# Changing a minibinder against the sensor kinase NR(II)

The target was nitrogen regulation protein NR(II), a two-component sensor kinase from Enterobacteriaceae, and the binder had 84 residues.

Target sequence: MATGTQPDAGQILNSLINSILLIDDNLAIHYANPAAQQLLAQSSRKLFGTPLPELLSYFSLNIELMQESLEAGQGFTDNEVTLVIDGRSHILSVTAQRMPDGMILLGDGSDG

Starting binder sequence: SIYREKANYPGPFPERLRKFMEKYGVKVLDDGYFEVPGVSEENAQILATLFQIIAELLSKEELSELEKEQLAFIFKLAEKILKQ

Co-folded model of the target and the binder:
Amino acid sequence: MATGTQPDAGQILNSLINSILLIDDNLAIHYANPAAQQLLAQSSRKLFGTPLPELLSYFSLNIELMQESLEAGQGFTDNEVTLVIDGRSHILSVTAQRMPDGMILLGDGSDG
Amino acid sequence: SIYREKANYPGPFPERLRKFMEKYGVKVLDDGYFEVPGVSEENAQILATLFQIIAELLSKEELSELEKEQLAFIFKLAEKILKQ
Repeated sequence: MATGTQPDAGQILNSLINSILLIDDNLAIHYANPAAQQLLAQSSRKLFGTPLPELLSYFSLNIELMQESLEAGQGFTDNEVTLVIDGRSHILSVTAQRMPDGMILLGDGSDG
Repeated sequence: SIYREKANYPGPFPERLRKFMEKYGVKVLDDGYFEVPGVSEENAQILATLFQIIAELLSKEELSELEKEQLAFIFKLAEKILKQ
């Protein structure tokens, strides 16, 4: 009789490091590295062109505050962004940087 | 000013990235470090992220058509920052 070998899905998401999203001036995702694809549980093809606000059902990032900070010439960091996948909450540190034609979002798992 | 930064990429930079960096006066150092003149500290940090992405894409055995387009776009962003 096979005992239930539990899937390890939960631990895959707890320590993702170097998640990167490139976001254009229309808030659409232009690039997501493999770590970000794993974190968001979506492929690069599906993520390309997706408006960042559509991802708000997955995490608590305050896009308006982020945009205001970047427009003022400041960086943006939120160390307690929640991400909900399959009904489970995970906590991330998110940093945003302004670049030509958009911004960079960097995500890091705080539960390491 | 000259800023020293590190791209978070294990291993040596791929040849195509090294040539791009040298073309724009970026000095490639050991262990993923580089020095870039003529940009702000913030832009040097942005370049470190862009170089990480480029290196990761170039290390793949094959790129999809989307990845090729993304790679070209990211190279162009880095070029914009380096040219001012």

Binder helices 2 and 3 lay against target strands bearing Ile20, Leu22, His30, Tyr31, Gln97 and Ile104, and reached target loops at Phe48 and Met99 to Asp101. All structures and outcomes here were computed, and none was confirmed by experiment. Each design was made from, and compared with, the best binder so far, called the template.

## 1. Position 80

Lysine 80 was changed to leucine. On helix 3, the lysine had packed against target Pro100 and formed a salt bridge with target Asp101. The design came out behind in the prediction. Leu80 still met the proline, but an uncharged side chain could not keep the salt bridge, the likely cost.

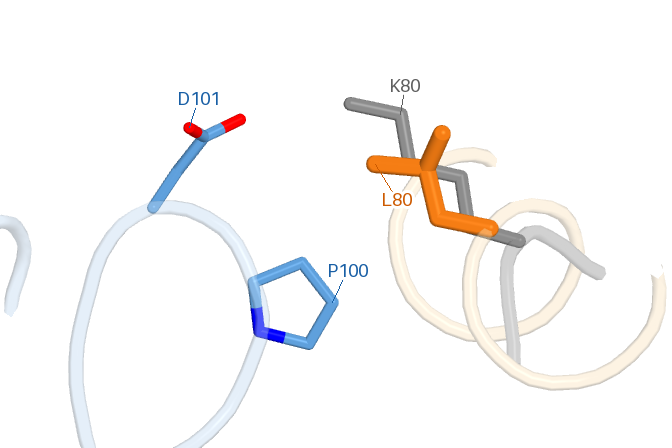
Lysine 80 to leucine near target Pro100 and Asp101, with the old side chain gray, the new one orange and target residues blue. Each close-up shows one of several predicted models, with close polar atoms joined by dashes; the text goes by what most predictions agree on, which may be fewer bonds.

## 2. Positions 56 and 77

Glutamate 56, which grazed target Tyr31 and Asn33 from helix 2, became alanine. Leucine 77, lying against target Met99 and Pro100 from helix 3, became phenylalanine. The prediction put this pair behind. Ala56 made no lasting contact, Phe77 additionally reached target Asp101, and the binder shifted. Either change could have been responsible.

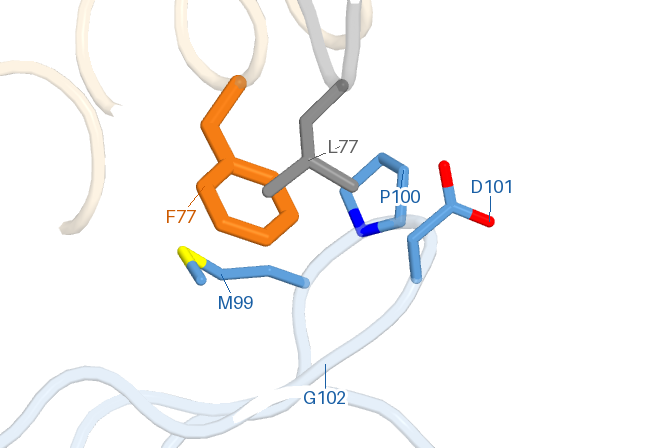
Leucine 77 to phenylalanine beside target Met99, Pro100 and Asp101.

## 3. Position 73

Phenylalanine 73, on helix 3, had rested on target His30 and was changed to threonine. This design fell behind in the prediction. Thr73 had no stable partner, suggesting that a short side chain could not span the gap the ring had filled.

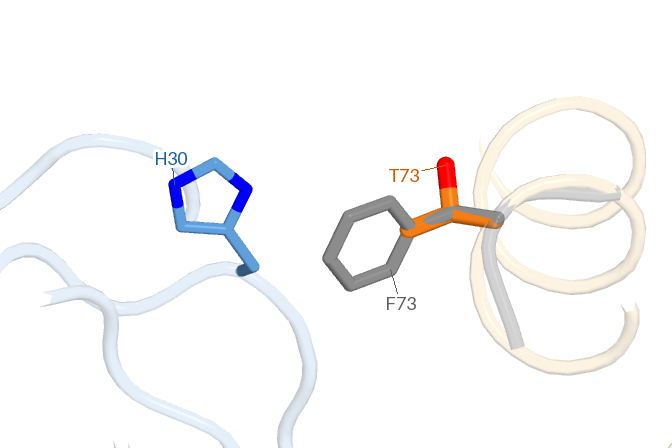
Phenylalanine 73 to threonine near target His30.

## 4. Positions 57 and 80

Leucine 57, against target Tyr31 on helix 2, became aspartate, and lysine 80, paired with target Asp101, became tyrosine. The result came out far behind, with no reliable predicted placement of the binder. Putting a charge at a nonpolar contact and removing the salt bridge may both have hurt.

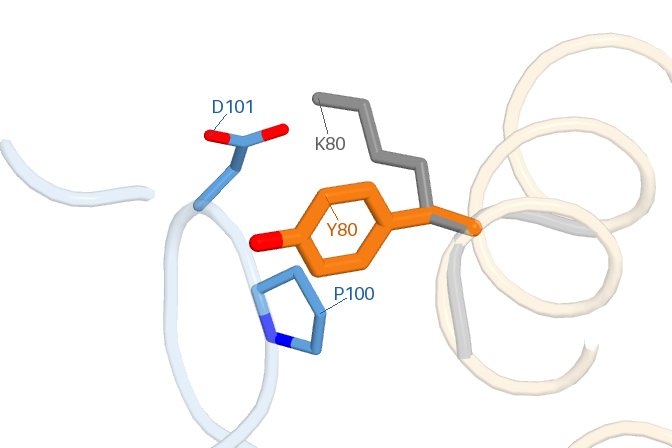
Lysine 80 to tyrosine, laid onto the earlier pose near target Pro100 and Asp101.

## 5. Position 70

Glutamine 70 was changed to tyrosine. From helix 3, it had hydrogen-bonded to the backbone of target His30 and leaned on target Tyr31. In the prediction the design landed far behind. Tyr70 packed against target His30, Tyr31 and Phe48, but this apparently could not replace the amide's hydrogen bond.

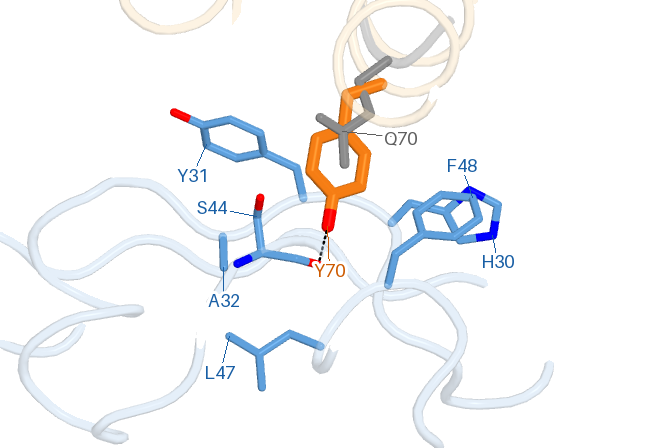
Glutamine 70 to tyrosine among target His30, Tyr31 and Phe48.

## 6. Position 49

Threonine 49, touching target Ile20 and Ile104 from helix 2, was changed to phenylalanine. The design came out ahead in the prediction and became the template. Phe49 lay on target Ile104 and Leu106, where a broad ring probably covered the hydrophobic strand surface better than a small, partly polar residue.

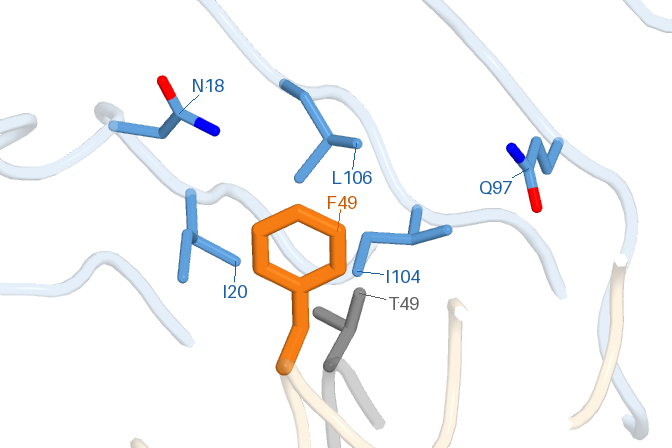
Threonine 49 to phenylalanine near target Ile20, Ile104 and Leu106.

## 7. Position 49

Phenylalanine 49, on target Ile104 and Leu106, was changed to alanine. The prediction placed it behind the template. Ala49 only skimmed the patch, and a new hydrogen bond from binder Gln45 to target Gln97 did not compensate. This supported a need for nonpolar bulk here.

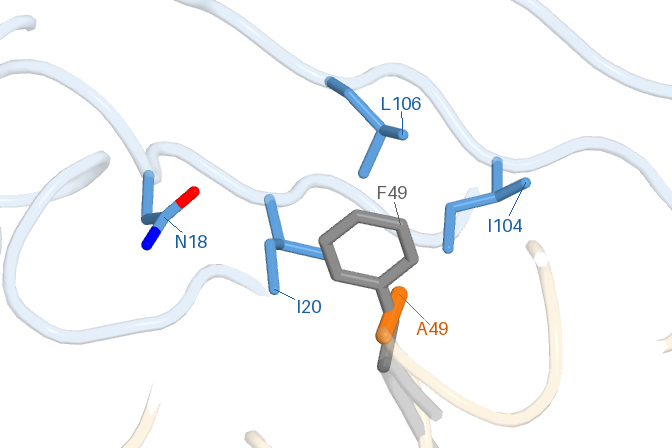
Phenylalanine 49 to alanine near target Ile20, Ile104 and Leu106.

## 8. Positions 8, 42, 46 and 74

The changes were asparagine 8 to histidine, glutamate 42 to glutamine, isoleucine 46 to valine and isoleucine 74 to leucine. Asn8, in a loop, had brushed target Leu16. On helix 2, Glu42 had grazed target Gln97 and Ile46 had packed against it, while Ile74 on helix 3 had met target Leu22 and Tyr31.

Together they came out far behind in the prediction. None of the new residues packed firmly, and binder Leu50, Ile53 and Gln70 also lost contacts. Shortening or reshaping the isoleucines may have loosened the fit, though no change was isolated.

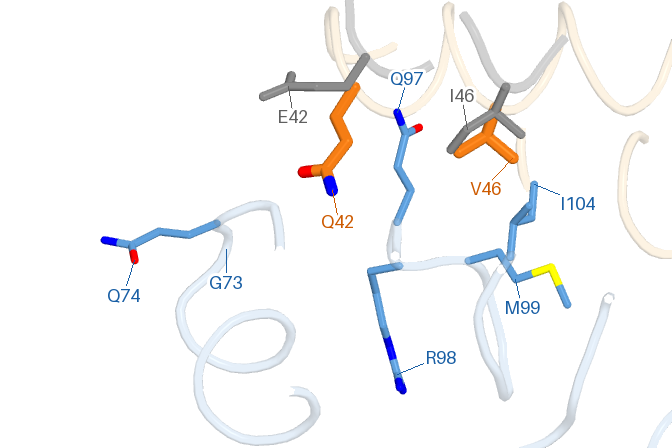
Isoleucine 46 to valine and glutamate 42 to glutamine near target Gln97, Arg98 and Met99.

## 9. Positions 42 and 50

On helix 2, glutamate 42, just reaching target Gln97, became aspartate, and leucine 50, against target Leu22, became lysine. The design finished far behind in the prediction and had no dependable pose. A charge forced against a hydrophobic strand residue was the likelier cause, but the two changes were not separated.

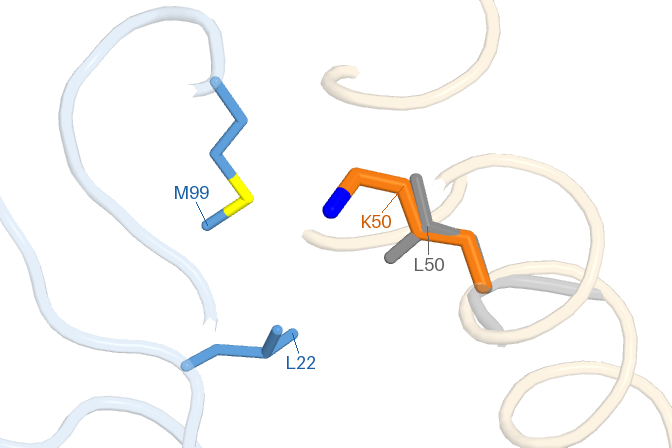
Leucine 50 to lysine, laid onto the earlier pose near target Leu22 and Met99.

## 10. Position 56

Glutamate 56, in light contact with target Tyr31, was changed to glutamine. It came out behind in the prediction. Gln56 touched the tyrosine just as lightly, so the contacts offered no explanation.

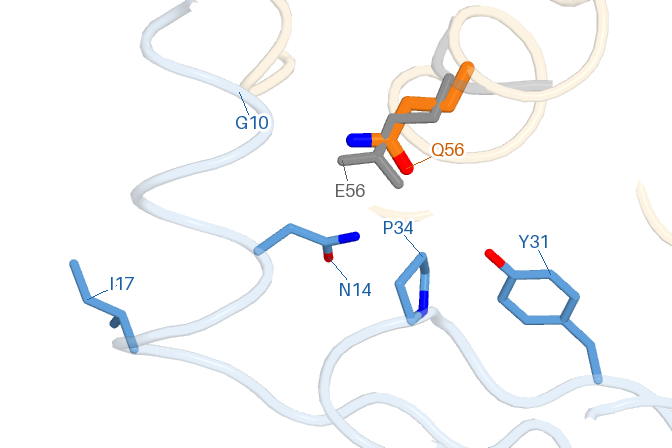
Glutamate 56 to glutamine near target Tyr31 and Pro34.

## 11. Positions 52 and 73

Glutamine 52, which skimmed target Ile20 from helix 2, became proline, and phenylalanine 73, on target His30, became tryptophan. The prediction put the pair ahead, making it the new template. Pro52 had no lasting target contact, while Trp73 spread across target Leu22, Asp24 and His30. Binder Gln70 also traded its packing on target Tyr31 for Phe48. The larger ring plausibly helped, although proline's share was unknown.

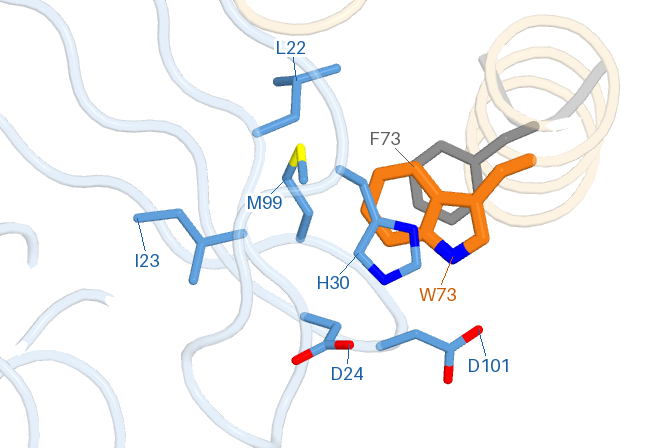
Phenylalanine 73 to tryptophan near target Leu22, Asp24 and His30.

## 12. Positions 74 and 80

Isoleucine 74, against target Leu22 and Tyr31, became phenylalanine, and lysine 80, salt-bridged to target Asp101, became histidine. This design ended far behind in the prediction, without a trustworthy pose. The ring at 74 may have crowded the interface, and histidine, shorter and mostly neutral, would be a poor substitute in the salt bridge.

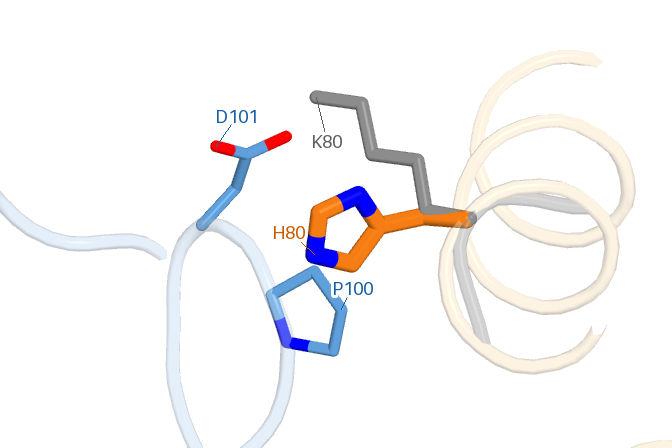
Lysine 80 to histidine, laid onto the earlier pose near target Pro100 and Asp101.

## 13. Positions 8, 57, 66 and 77

The changes were asparagine 8 to aspartate, leucine 57 to isoleucine, leucine 66 to valine and leucine 77 to glutamine. In this template, Asn8 and Leu57 had no stable target contact. On helix 3, Leu66 had met target Arg45 and Phe48, and Leu77 target Met99 and Pro100.

The design came out ahead in the prediction, and all four changes entered the template. Asp8 stayed clear, Ile57 reached target Tyr31, and Val66 kept only Phe48. Gln77 hydrogen-bonded to target Asp101, including its backbone, and binder Trp73 extended to target Met99 and Asp101. An amide seemed well suited to that acidic loop, but the gain belonged to the set.

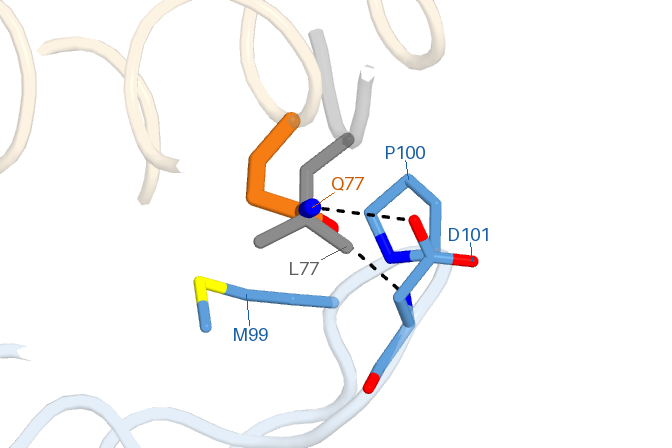
Leucine 77 to glutamine beside target Met99, Pro100 and Asp101.

## 14. Positions 8 and 73

Aspartate 8, with no regular partner, became isoleucine. Tryptophan 73, spanning target Leu22, Asp24, His30, Met99 and Asp101, became tyrosine. The prediction had them about level with the template, which was kept. Ile8 stayed clear. Tyr73 packed less widely but hydrogen-bonded to the backbone of target Ile23 and Asp101, perhaps an even trade.

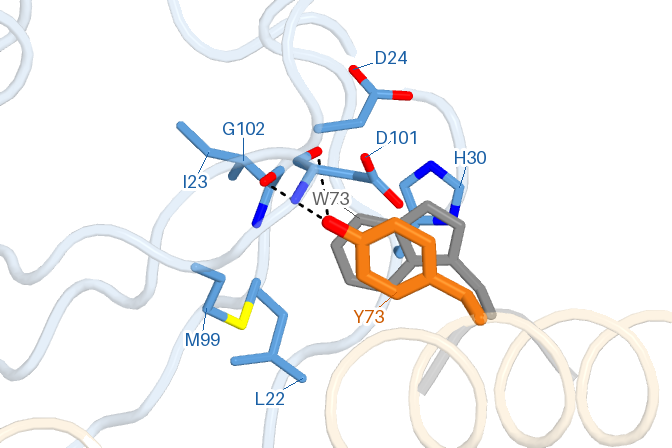
Tryptophan 73 to tyrosine near target Ile23, Asp24, His30 and Asp101.

## 15. Position 11

Glycine 11, a loop residue off the interface, was changed to isoleucine. The design roughly tied in the prediction and was not adopted. Ile11 found no partner either, and the loss of binder Ile46's contact with target Gln97 had no evident cost.

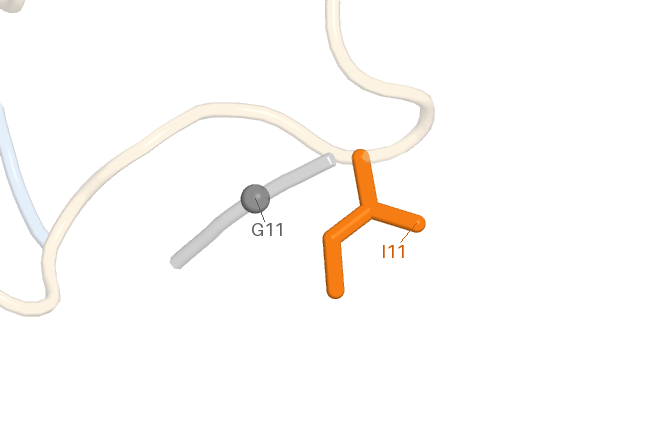
Glycine 11 to isoleucine, with the old binder laid onto the new pose and no target residue close enough to draw.

## 16. Positions 49 and 73

Phenylalanine 49, on target Ile104 and Leu106, became proline, and tryptophan 73, covering the area around target His30, became valine. The pair came out far behind in the prediction. Pro49 met target Leu105 instead, and Val73 made only glancing contacts. Binder Leu50 and Ile74 left target Leu22, and binder Gln77 lost its hydrogen bond to target Asp101. Removing both rings probably undermined the interface, and proline may also have strained helix 2.

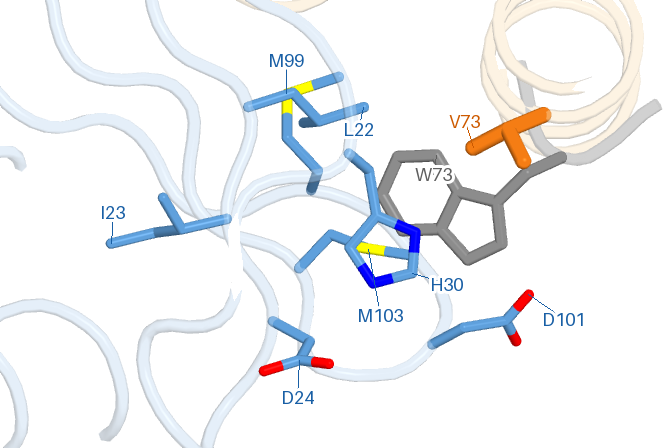
Tryptophan 73 to valine near target Leu22, His30 and Met103.

## 17. Position 43

Asparagine 43, on helix 2 without a steady partner, was changed to serine. The prediction was essentially unchanged, and the template stayed. Ser43 did not engage the target either, which likely explained the tolerance.

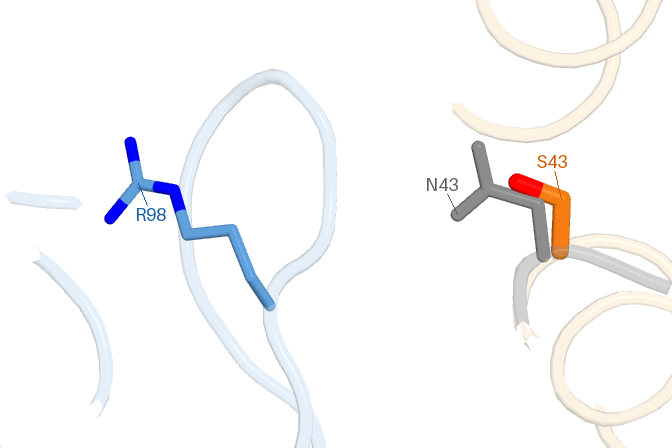
Asparagine 43 to serine near target Arg98.

## 18. Position 66

Valine 66, against target Phe48, was changed to isoleucine. It came out about even in the prediction and was not carried forward. Ile66 also reached target Arg45, but that extra contact apparently added little.

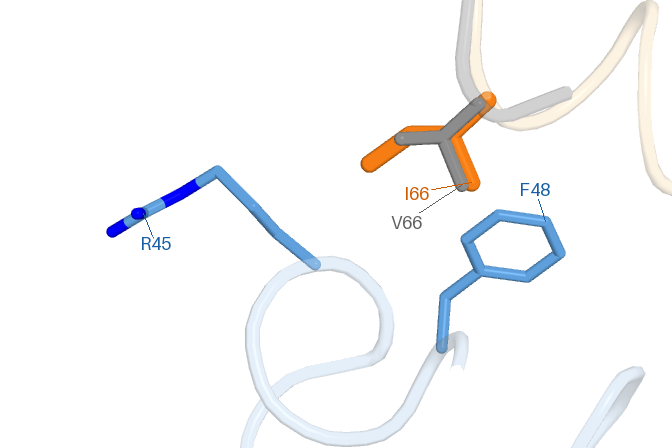
Valine 66 to isoleucine near target Arg45 and Phe48.

## What the predictions favored

Design 13 was the best overall, far ahead of the start and with a confidently predicted interface. It carried Asp8, Phe49, Pro52, Ile57, Val66, Trp73 and Gln77.

Final binder sequence: SIYREKADYPGPFPERLRKFMEKYGVKVLDDGYFEVPGVSEENAQILAFLFPIIAEILSKEELSEVEKEQLAWIFKQAEKILKQ

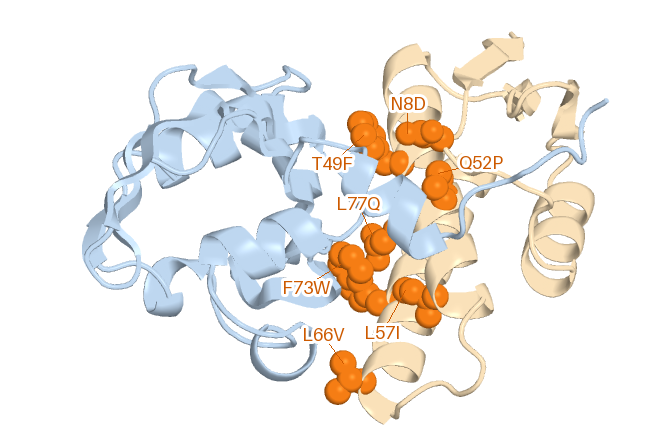
The final complex, with the target pale blue, the binder pale orange and side chains that differ from the start as orange spheres.

The predictions favored large rings at two binder positions: phenylalanine at 49 over target Ile104 and Leu106, and tryptophan or tyrosine at 73 beside target His30. Aliphatic residues filled out the interface, with binder Ile46 on target Gln97 and Met99, binder Leu50, Ile53, Ile57 and Ile74 around target Leu22 and Tyr31, and valine or isoleucine at 66 on target Phe48.

Polar contacts were favored where the target offered a partner. Binder Gln70 bonded to target Ser44 and the His30 backbone, while binder Gln77 and Lys80 engaged target Asp101. Binder positions 8, 11 and 43 appeared tolerant.

The predictions argued against small residues at 49 or 73, tyrosine at 70, and giving up Lys80 or Glu56. On weaker evidence from combined changes, they also argued against charges at 50 or 57 and against reshaping Ile46 or Ile74.